Student: The target is a carrier domain-containing protein from Myxococcota, and its site mixes greasy side chains with acidic ones. How can a nanobody cover the former without stranding the latter away from water?

Target: MDRTKLLVFFHAEASEIAERDLGHATEDTLIADLGLDSLSVLELVGSLERELALELPTEALDGVETIGQLFDVIEARAPHARAS

Starting binder: QVQLVESGGGLVQAGGSLRLSCAASGLTSSPFAMGWFRQAPGKEREFVAAIGLFGVTEYADSVKGRFTISRDNSKNTQYLQMNSLKPEDTAVYYCAALVSRTGRSPGEYDYWGQGTQVTVSS

Backbone model:
């Protein structure tokens, strides 16, 4: 999944969990600045795992602050990264 | 053995400040969340503040604008800066950590410290 499509998906999912439009976000946006609480963030991670069919363990997320950093982790773990 | 050790408690005048620290040892992975709870005599333990994934923070309404939680992931240490303290903030403050994704109940933390006393005199 390219980064532009991933950003659109992320924004839509985060907005749905927050039950409001989170506005324009970029890969440089801090996830903590989106206005989600801890439980909503955990729900968002779970939703991403289910939609993208991948695992995002806490260790892989250590040090992630921006949306772009999260996408780096997702790309490293995506099943298609290992496809023939 | 996982241990959470609180420090920084003590006696302070109303309007004053304290900074609590919680150092975690024995963790094999980064926690989902670290938090502070407090318990005054004769009362139930109540939530104070938490910091979770991506640095997302939460605060009880009673402390918003006065308390700030932060975390140093390189040290598995969290801090609670408590400003504009009131006598109502008097309690034992407990550090807690949520590290498990399996068997986890929402709102429950896996590990707890022994507590540190904060006393705010008028």
């Amino acid at each position: 999944m390219d980064r532009t499509k991933l950003l659109v998906f992320f924004h839509a999912e985060a907005s749905e969990i927050a039950e409001r439009d989170l506005g324009h976000a970029t890969e440089d946006t801090l996830i903590a600045d989106l206005g989600l609480d801890s439980l909503s963030v955990l729900e968002l991670v779970g939703s991403l795992e289910r939609e993208l069919a991948l695992e995002l363990p806490t260790e892989a997320l250590d040090g992630v602050e921006t949306i772009g950093q999260l996408f780096d982790v997702i790309e490293a773990r995506a099943p298609h990264a290992r496809a023939s | 053995q996982v241990q959470l050790v609180e420090s920084g408690g003590g006696l302070v005048q109303a309007g004053g400040s304290l900074r609590l620290s919680c150092a975690a040892s024995g963790l094999t992975s980064s926690p989902f969340a670290m938090g502070w709870f407090r318990q005054a005599p004769g009362k139930e333990r109540e939530f104070v503040a938490a910091i979770g994934l991506f640095g997302v923070t939460e605060y009880a309404d009673s402390v918003k604008g006065r308390f700030t939680i932060s975390r140093d992931n390189s040290k598995n240490t969290q801090y609670l800066q408590m400003n504009s303290l009131k006598p109502e903030d008097t309690a034992v403050y407990y550090c807690a950590a949520l590290v498990s994704r399996t068997g986890r109940s929402p709102g429950e933390y896996d590990y707890w410290g022994q507590g540190t006393q904060v006393t705010v005199s008028s």

Tutor: We can compare replacements, numbering each chain sequentially rather than by antibody convention. Every structure and binding verdict here is computed, not measured.

Student: The first candidate is S30P+P31L+F32Y+F54L. In CDR1, S30 touches target T58 and hydrogen-bonds to D62, P31 grazes target T58, and F32 meets target L42. In CDR2, F54 nestles among target I31, V41, V45, L61 and V64. How does it stack up against the start?

Tutor: Far behind in the prediction, with no reliable pose. Losing the F54 ring may matter, but four simultaneous replacements obscure the cause.

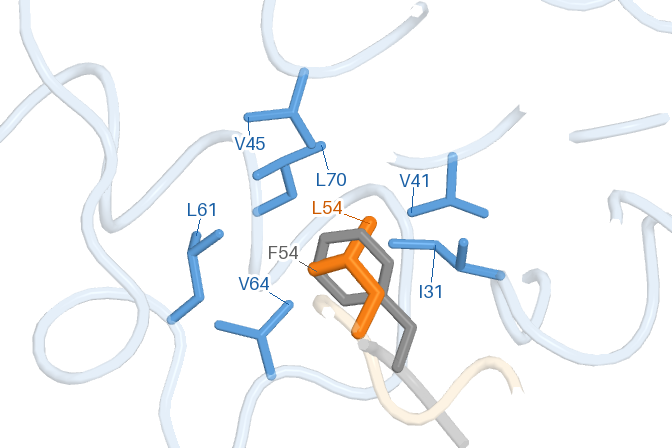
F54L is shown with target I31, V41, V45 and L61, the old side chain gray, the new orange and the target blue. Throughout, dashed lines are the polar contacts of just the one model drawn; the discussion ignores those that don't recur across predictions.

Student: Binder G52, in CDR2, only brushes target S38. Does G52A gain or lose affinity?

Tutor: It gains predicted affinity and becomes the running best. The added methyl rests against target S38, probably filling a small gap. Binder F32 also reaches target V41, while binder L53 trades V41 for target T58.

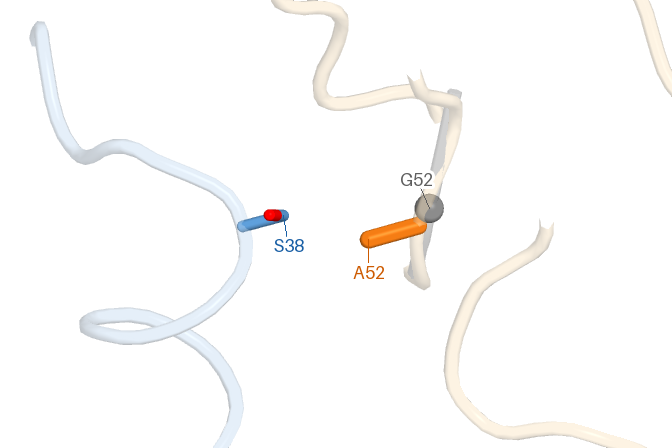
G52A is shown beside target S38.

Student: Binder G55 skims target A32, and R101 in CDR3 touches target L42 and salt-bridges to E49. How does G55S+R101H alter the interaction?

Tutor: The modelled interaction is about the same, so neither is kept. S55 hydrogen-bonds to target E65, while H101 retains L42 but loses the bridge. The effects may cancel, or both may be small.

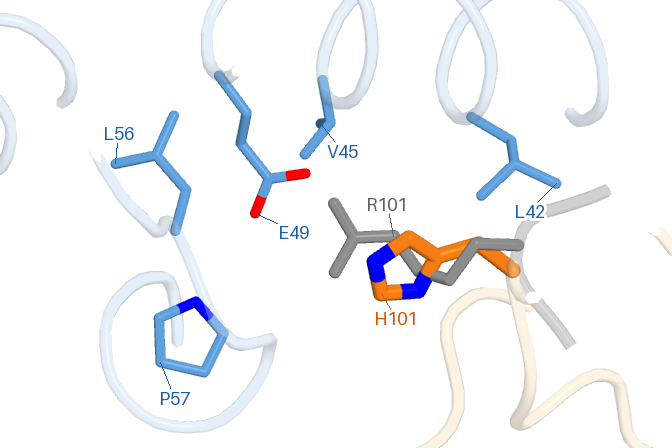
R101H is shown with target L42, V45 and E49.

Student: Binder S30 now makes a backbone hydrogen bond to target T58, and F54's pocket includes target L70. Is S30P+F54R likely to be harmful?

Tutor: Yes, it is predicted to be very harmful, and no dependable pose emerges. Burying arginine's charge among hydrocarbon side chains is the likelier culprit, though this pair cannot prove it.

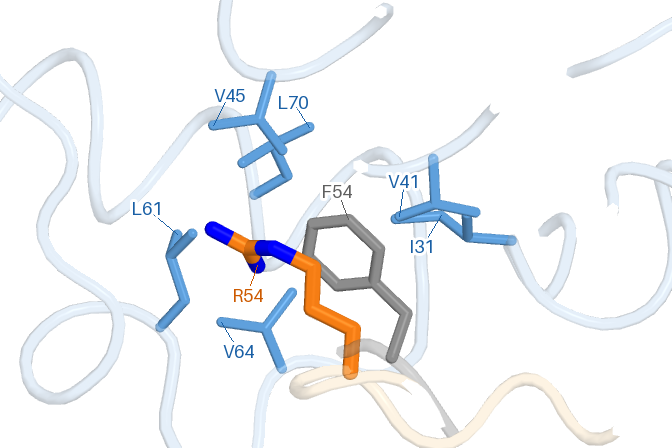
F54R is overlaid on the earlier pose, with target I31, V41, V45 and L61.

Student: Binder F32 lies against target V41 and L42, and L53 against target T58 and L61. With F32A+L53W, does the binder hold on differently?

Tutor: Yes, its predicted hold weakens. W53 adds target L42, V45 and a hydrogen bond to T58, but the alanine keeps only L42. Binder L98 gains target L42, and binder E58 stops resting on target D37. Perhaps bulk at 53 cannot make up for the missing ring.

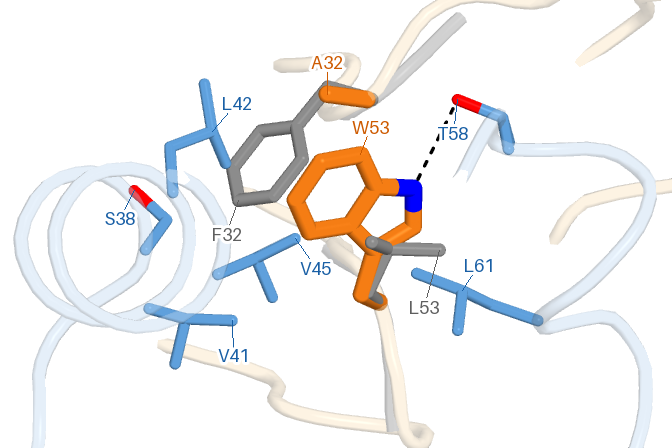
F32A+L53W is shown with target V41, L42, T58 and L61.

Student: Verdict on S30V+F54Y, replacing the serine bonded to target T58 and the phenylalanine in the pocket?

Tutor: Detrimental, by prediction. V30 touches T58 without the backbone bond, and Y54 loses target V45, L61 and L70. Tyrosine's hydroxyl may suit this oily pocket poorly, though either replacement could contribute.

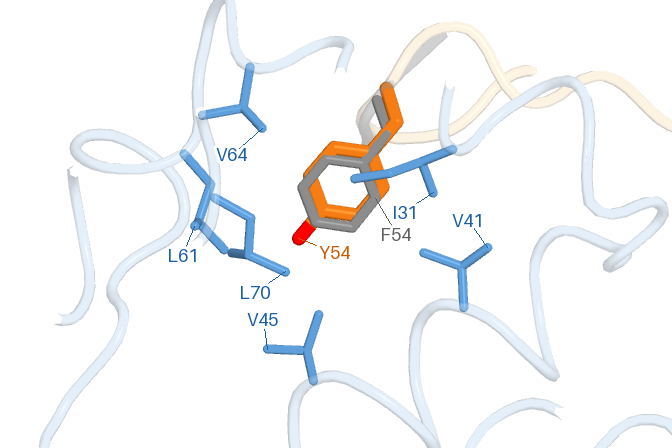
F54Y is shown with target V45, L61, V64 and L70.

Student: F54Y+L98F changes that same pocket residue and CDR3's L98, which hardly reaches target L42. How does it compare with the running best?

Tutor: It is computed to fall far behind, without a trustworthy pose. Both tyrosine candidates lose, casting suspicion on Y54, but neither isolates it.

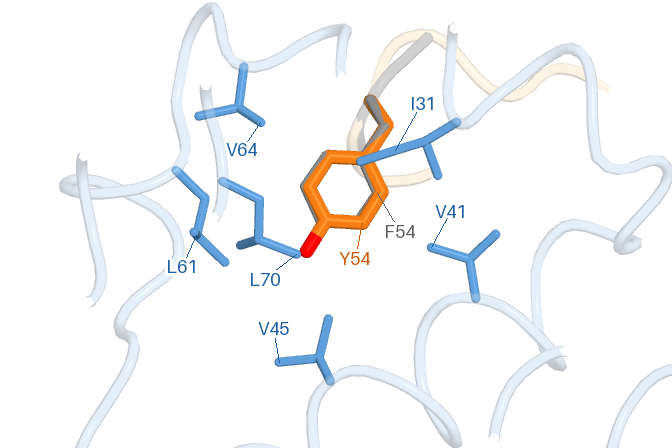
F54Y is shown amid target I31, V41, V45 and L61.

Student: Binder S30 contacts target T58, while E108 in CDR3 has no steady partner. Does S30P+E108D gain or lose affinity?

Tutor: It gains predicted affinity, and both replacements join the running best. P30 keeps the backbone bond and lies against target T58, E59 and D62, while binder S29 picks up E59. Proline may steady the loop, although an indirect contribution from D108 remains possible.

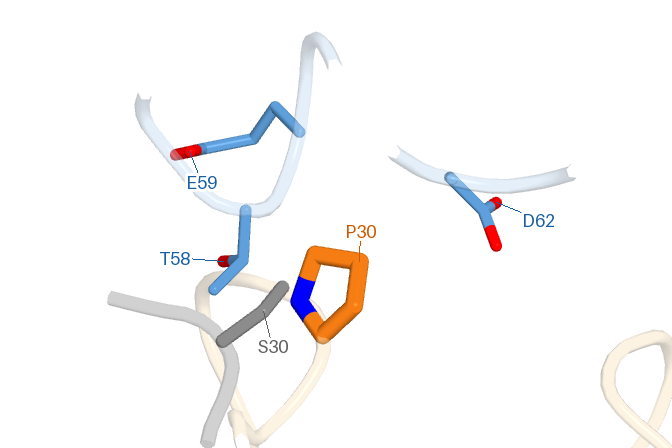
S30P is shown with target T58, E59 and D62.

Student: Binder F32 covers target V41 and L42. What does F32K do to the interaction?

Tutor: The modelled interaction is greatly diminished. K32 keeps L42 but loses V41, and binder L53 gains L42. A flexible, charged chain is probably a poor cover for this nonpolar surface.

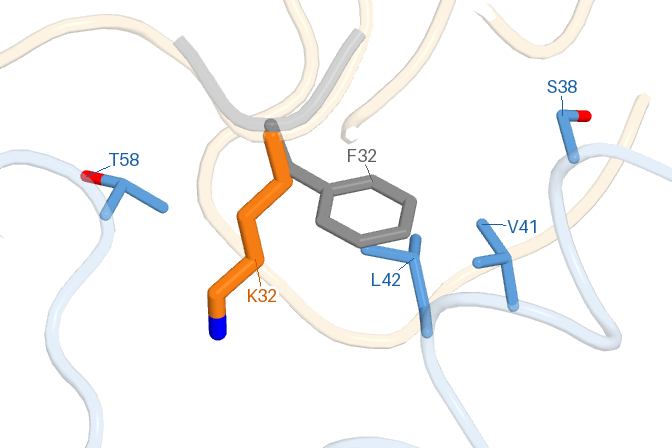
F32K is shown with target V41 and L42.

Student: Binder P30 meets target T58, E59 and D62; F32 meets target V41 and L42; A52 meets target S38; L98 has no stable contact. Is P30S+F32L+A52G+L98D likely to hurt?

Tutor: Yes, severely, the prediction says. The pose shifts: S30 only grazes D62, L32 touches L42 and T58, G52 and D98 lack steady partners, and binder R101 loses its salt bridge. Undoing two adopted replacements plausibly contributes.

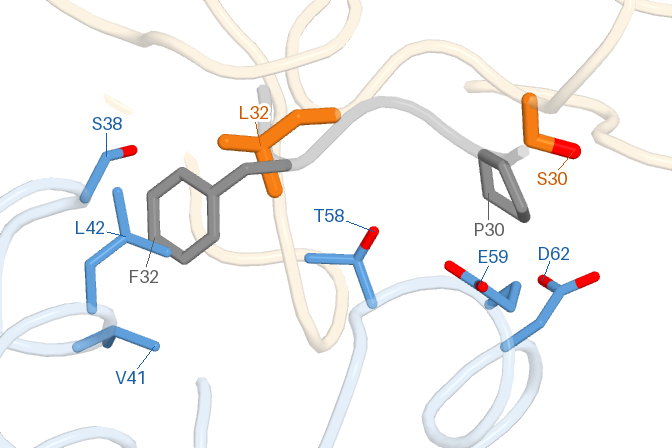
P30S+F32L is shown with target L42, T58, E59 and D62.

Student: Binder V56, in CDR2, sits against target A32, D37 and V41. Does V56K change the hold?

Tutor: Yes, the predicted hold is far weaker, with no convincing pose. Despite the acidic D37 nearby, this spot seems to need something compact and nonpolar.

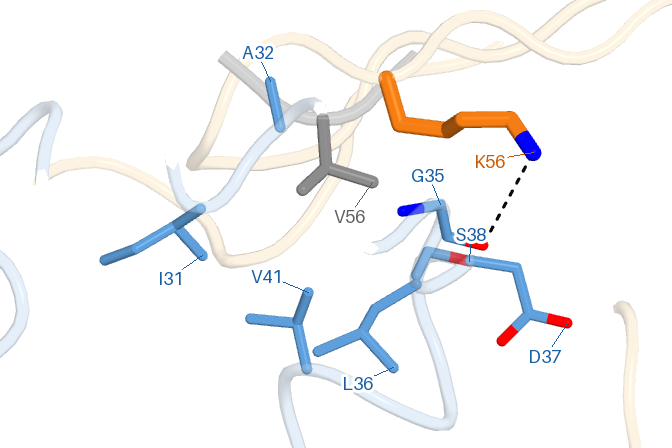
V56K is shown with target A32, D37 and V41.

Student: Binder L53 leans on target T58 and L61. Verdict on L53H?

Tutor: Detrimental, as modelled. H53 keeps both contacts and hydrogen-bonds to the T58 backbone, and binder N73 bonds to target D62. The contacts don't explain the loss; pulling a polar ring out of water might.

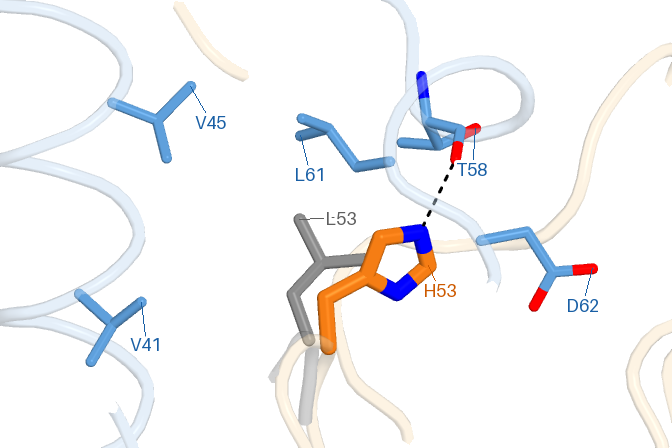
L53H is shown with target T58, L61 and D62.

Student: Binder F54 still fills the pocket around target V45 and L61. Where does F54T stand against the running best?

Tutor: Far behind in predicted binding, with no reliable placement. This lone replacement suggests that threonine is too small and polar for the pocket.

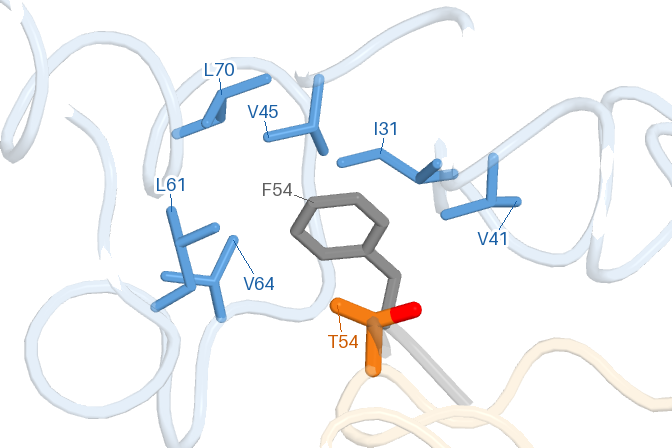
F54T is overlaid on the earlier pose, with target I31, V45, L61 and L70.

Student: Does L53E, replacing the leucine against target T58 and L61, gain or lose affinity?

Tutor: It loses a great deal of predicted affinity. E53 still touches both, but binder S29 leaves target E59, and P30 loses its backbone bond. A partly buried carboxylate near an acidic surface is probably costly.

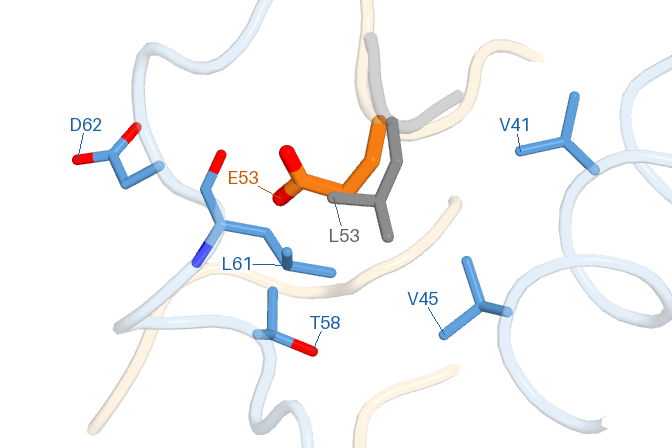
L53E is shown with target T58, L61 and D62.

Student: How does F32W, replacing the ring on target V41 and L42, alter the interaction?

Tutor: The computed interaction is enhanced, making this the running best. W32 gives up V41 but spans target L42, V45, T58 and L61. The broader ring likely buries more nonpolar surface.

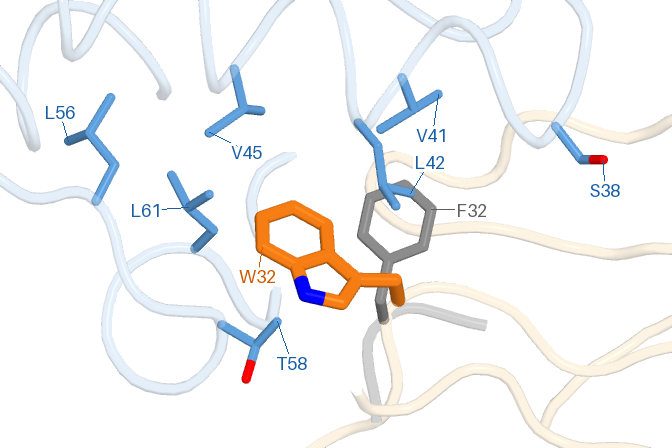
F32W is shown with target L42, V45, T58 and L61.

Student: Binder L53 touches target T58 and L61, G55 skims target A32, and R101 bridges to target E49. Binder E58 hydrogen-bonds to target S38 and presses against the like-charged D37. Is L53I+G55N+E58D+R101W likely to be harmful?

Tutor: No, it is predicted to be beneficial, and all four are kept. I53 and W101 now touch target L42 instead of the old partners, and N55 hydrogen-bonds to target E65. D58 stays beside D37 and keeps its bonds to S38 while settling against it. Binder G103 gains a backbone bond to target R50. Better fit may outweigh the lost bridge, but no single replacement can take the credit.

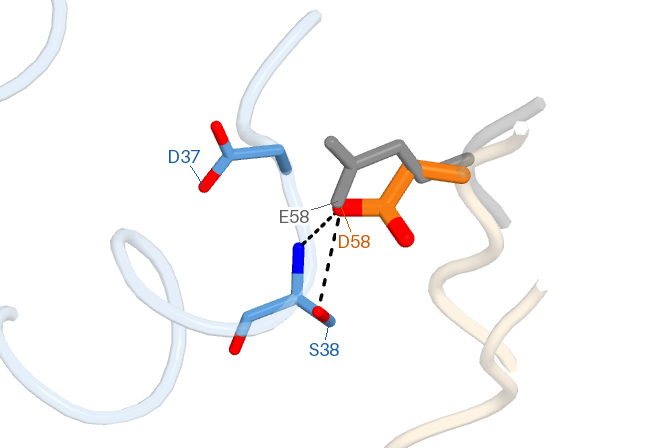
E58D is shown with target D37 and S38.

Student: Which design is best overall?

Tutor: The one carrying S30P+F32W+G52A+L53I+G55N+E58D+R101W+E108D. It has a confidently modelled interface and is predicted to bind far better than the start.

Final binder: QVQLVESGGGLVQAGGSLRLSCAASGLTSPPWAMGWFRQAPGKEREFVAAIAIFNVTDYADSVKGRFTISRDNSKNTQYLQMNSLKPEDTAVYYCAALVSWTGRSPGDYDYWGQGTQVTVSS

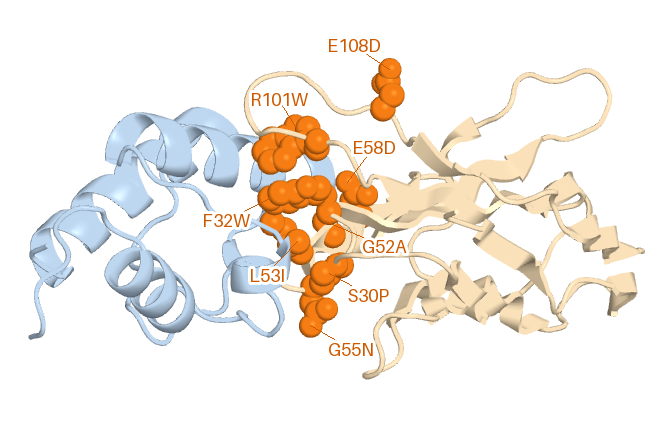
The final complex is shown with the target pale blue, the binder pale orange and side chains changed from the start as orange spheres.

Student: So what does this target want from a binder?

Tutor: The predictions favor a nonpolar core on the binder: F54 in the pocket, a broad aromatic at 32, compact V56, an aliphatic residue at 53, and alanine at 52 against target S38. Around it they favor P30, hydrogen-bonding side chains at 55 and 58, and W101, although those arrive only in combinations. They disfavor charge at 32, 53, 54 or 56, smaller side chains at 32 or 54, and polar groups in the core, even ones that add a hydrogen bond.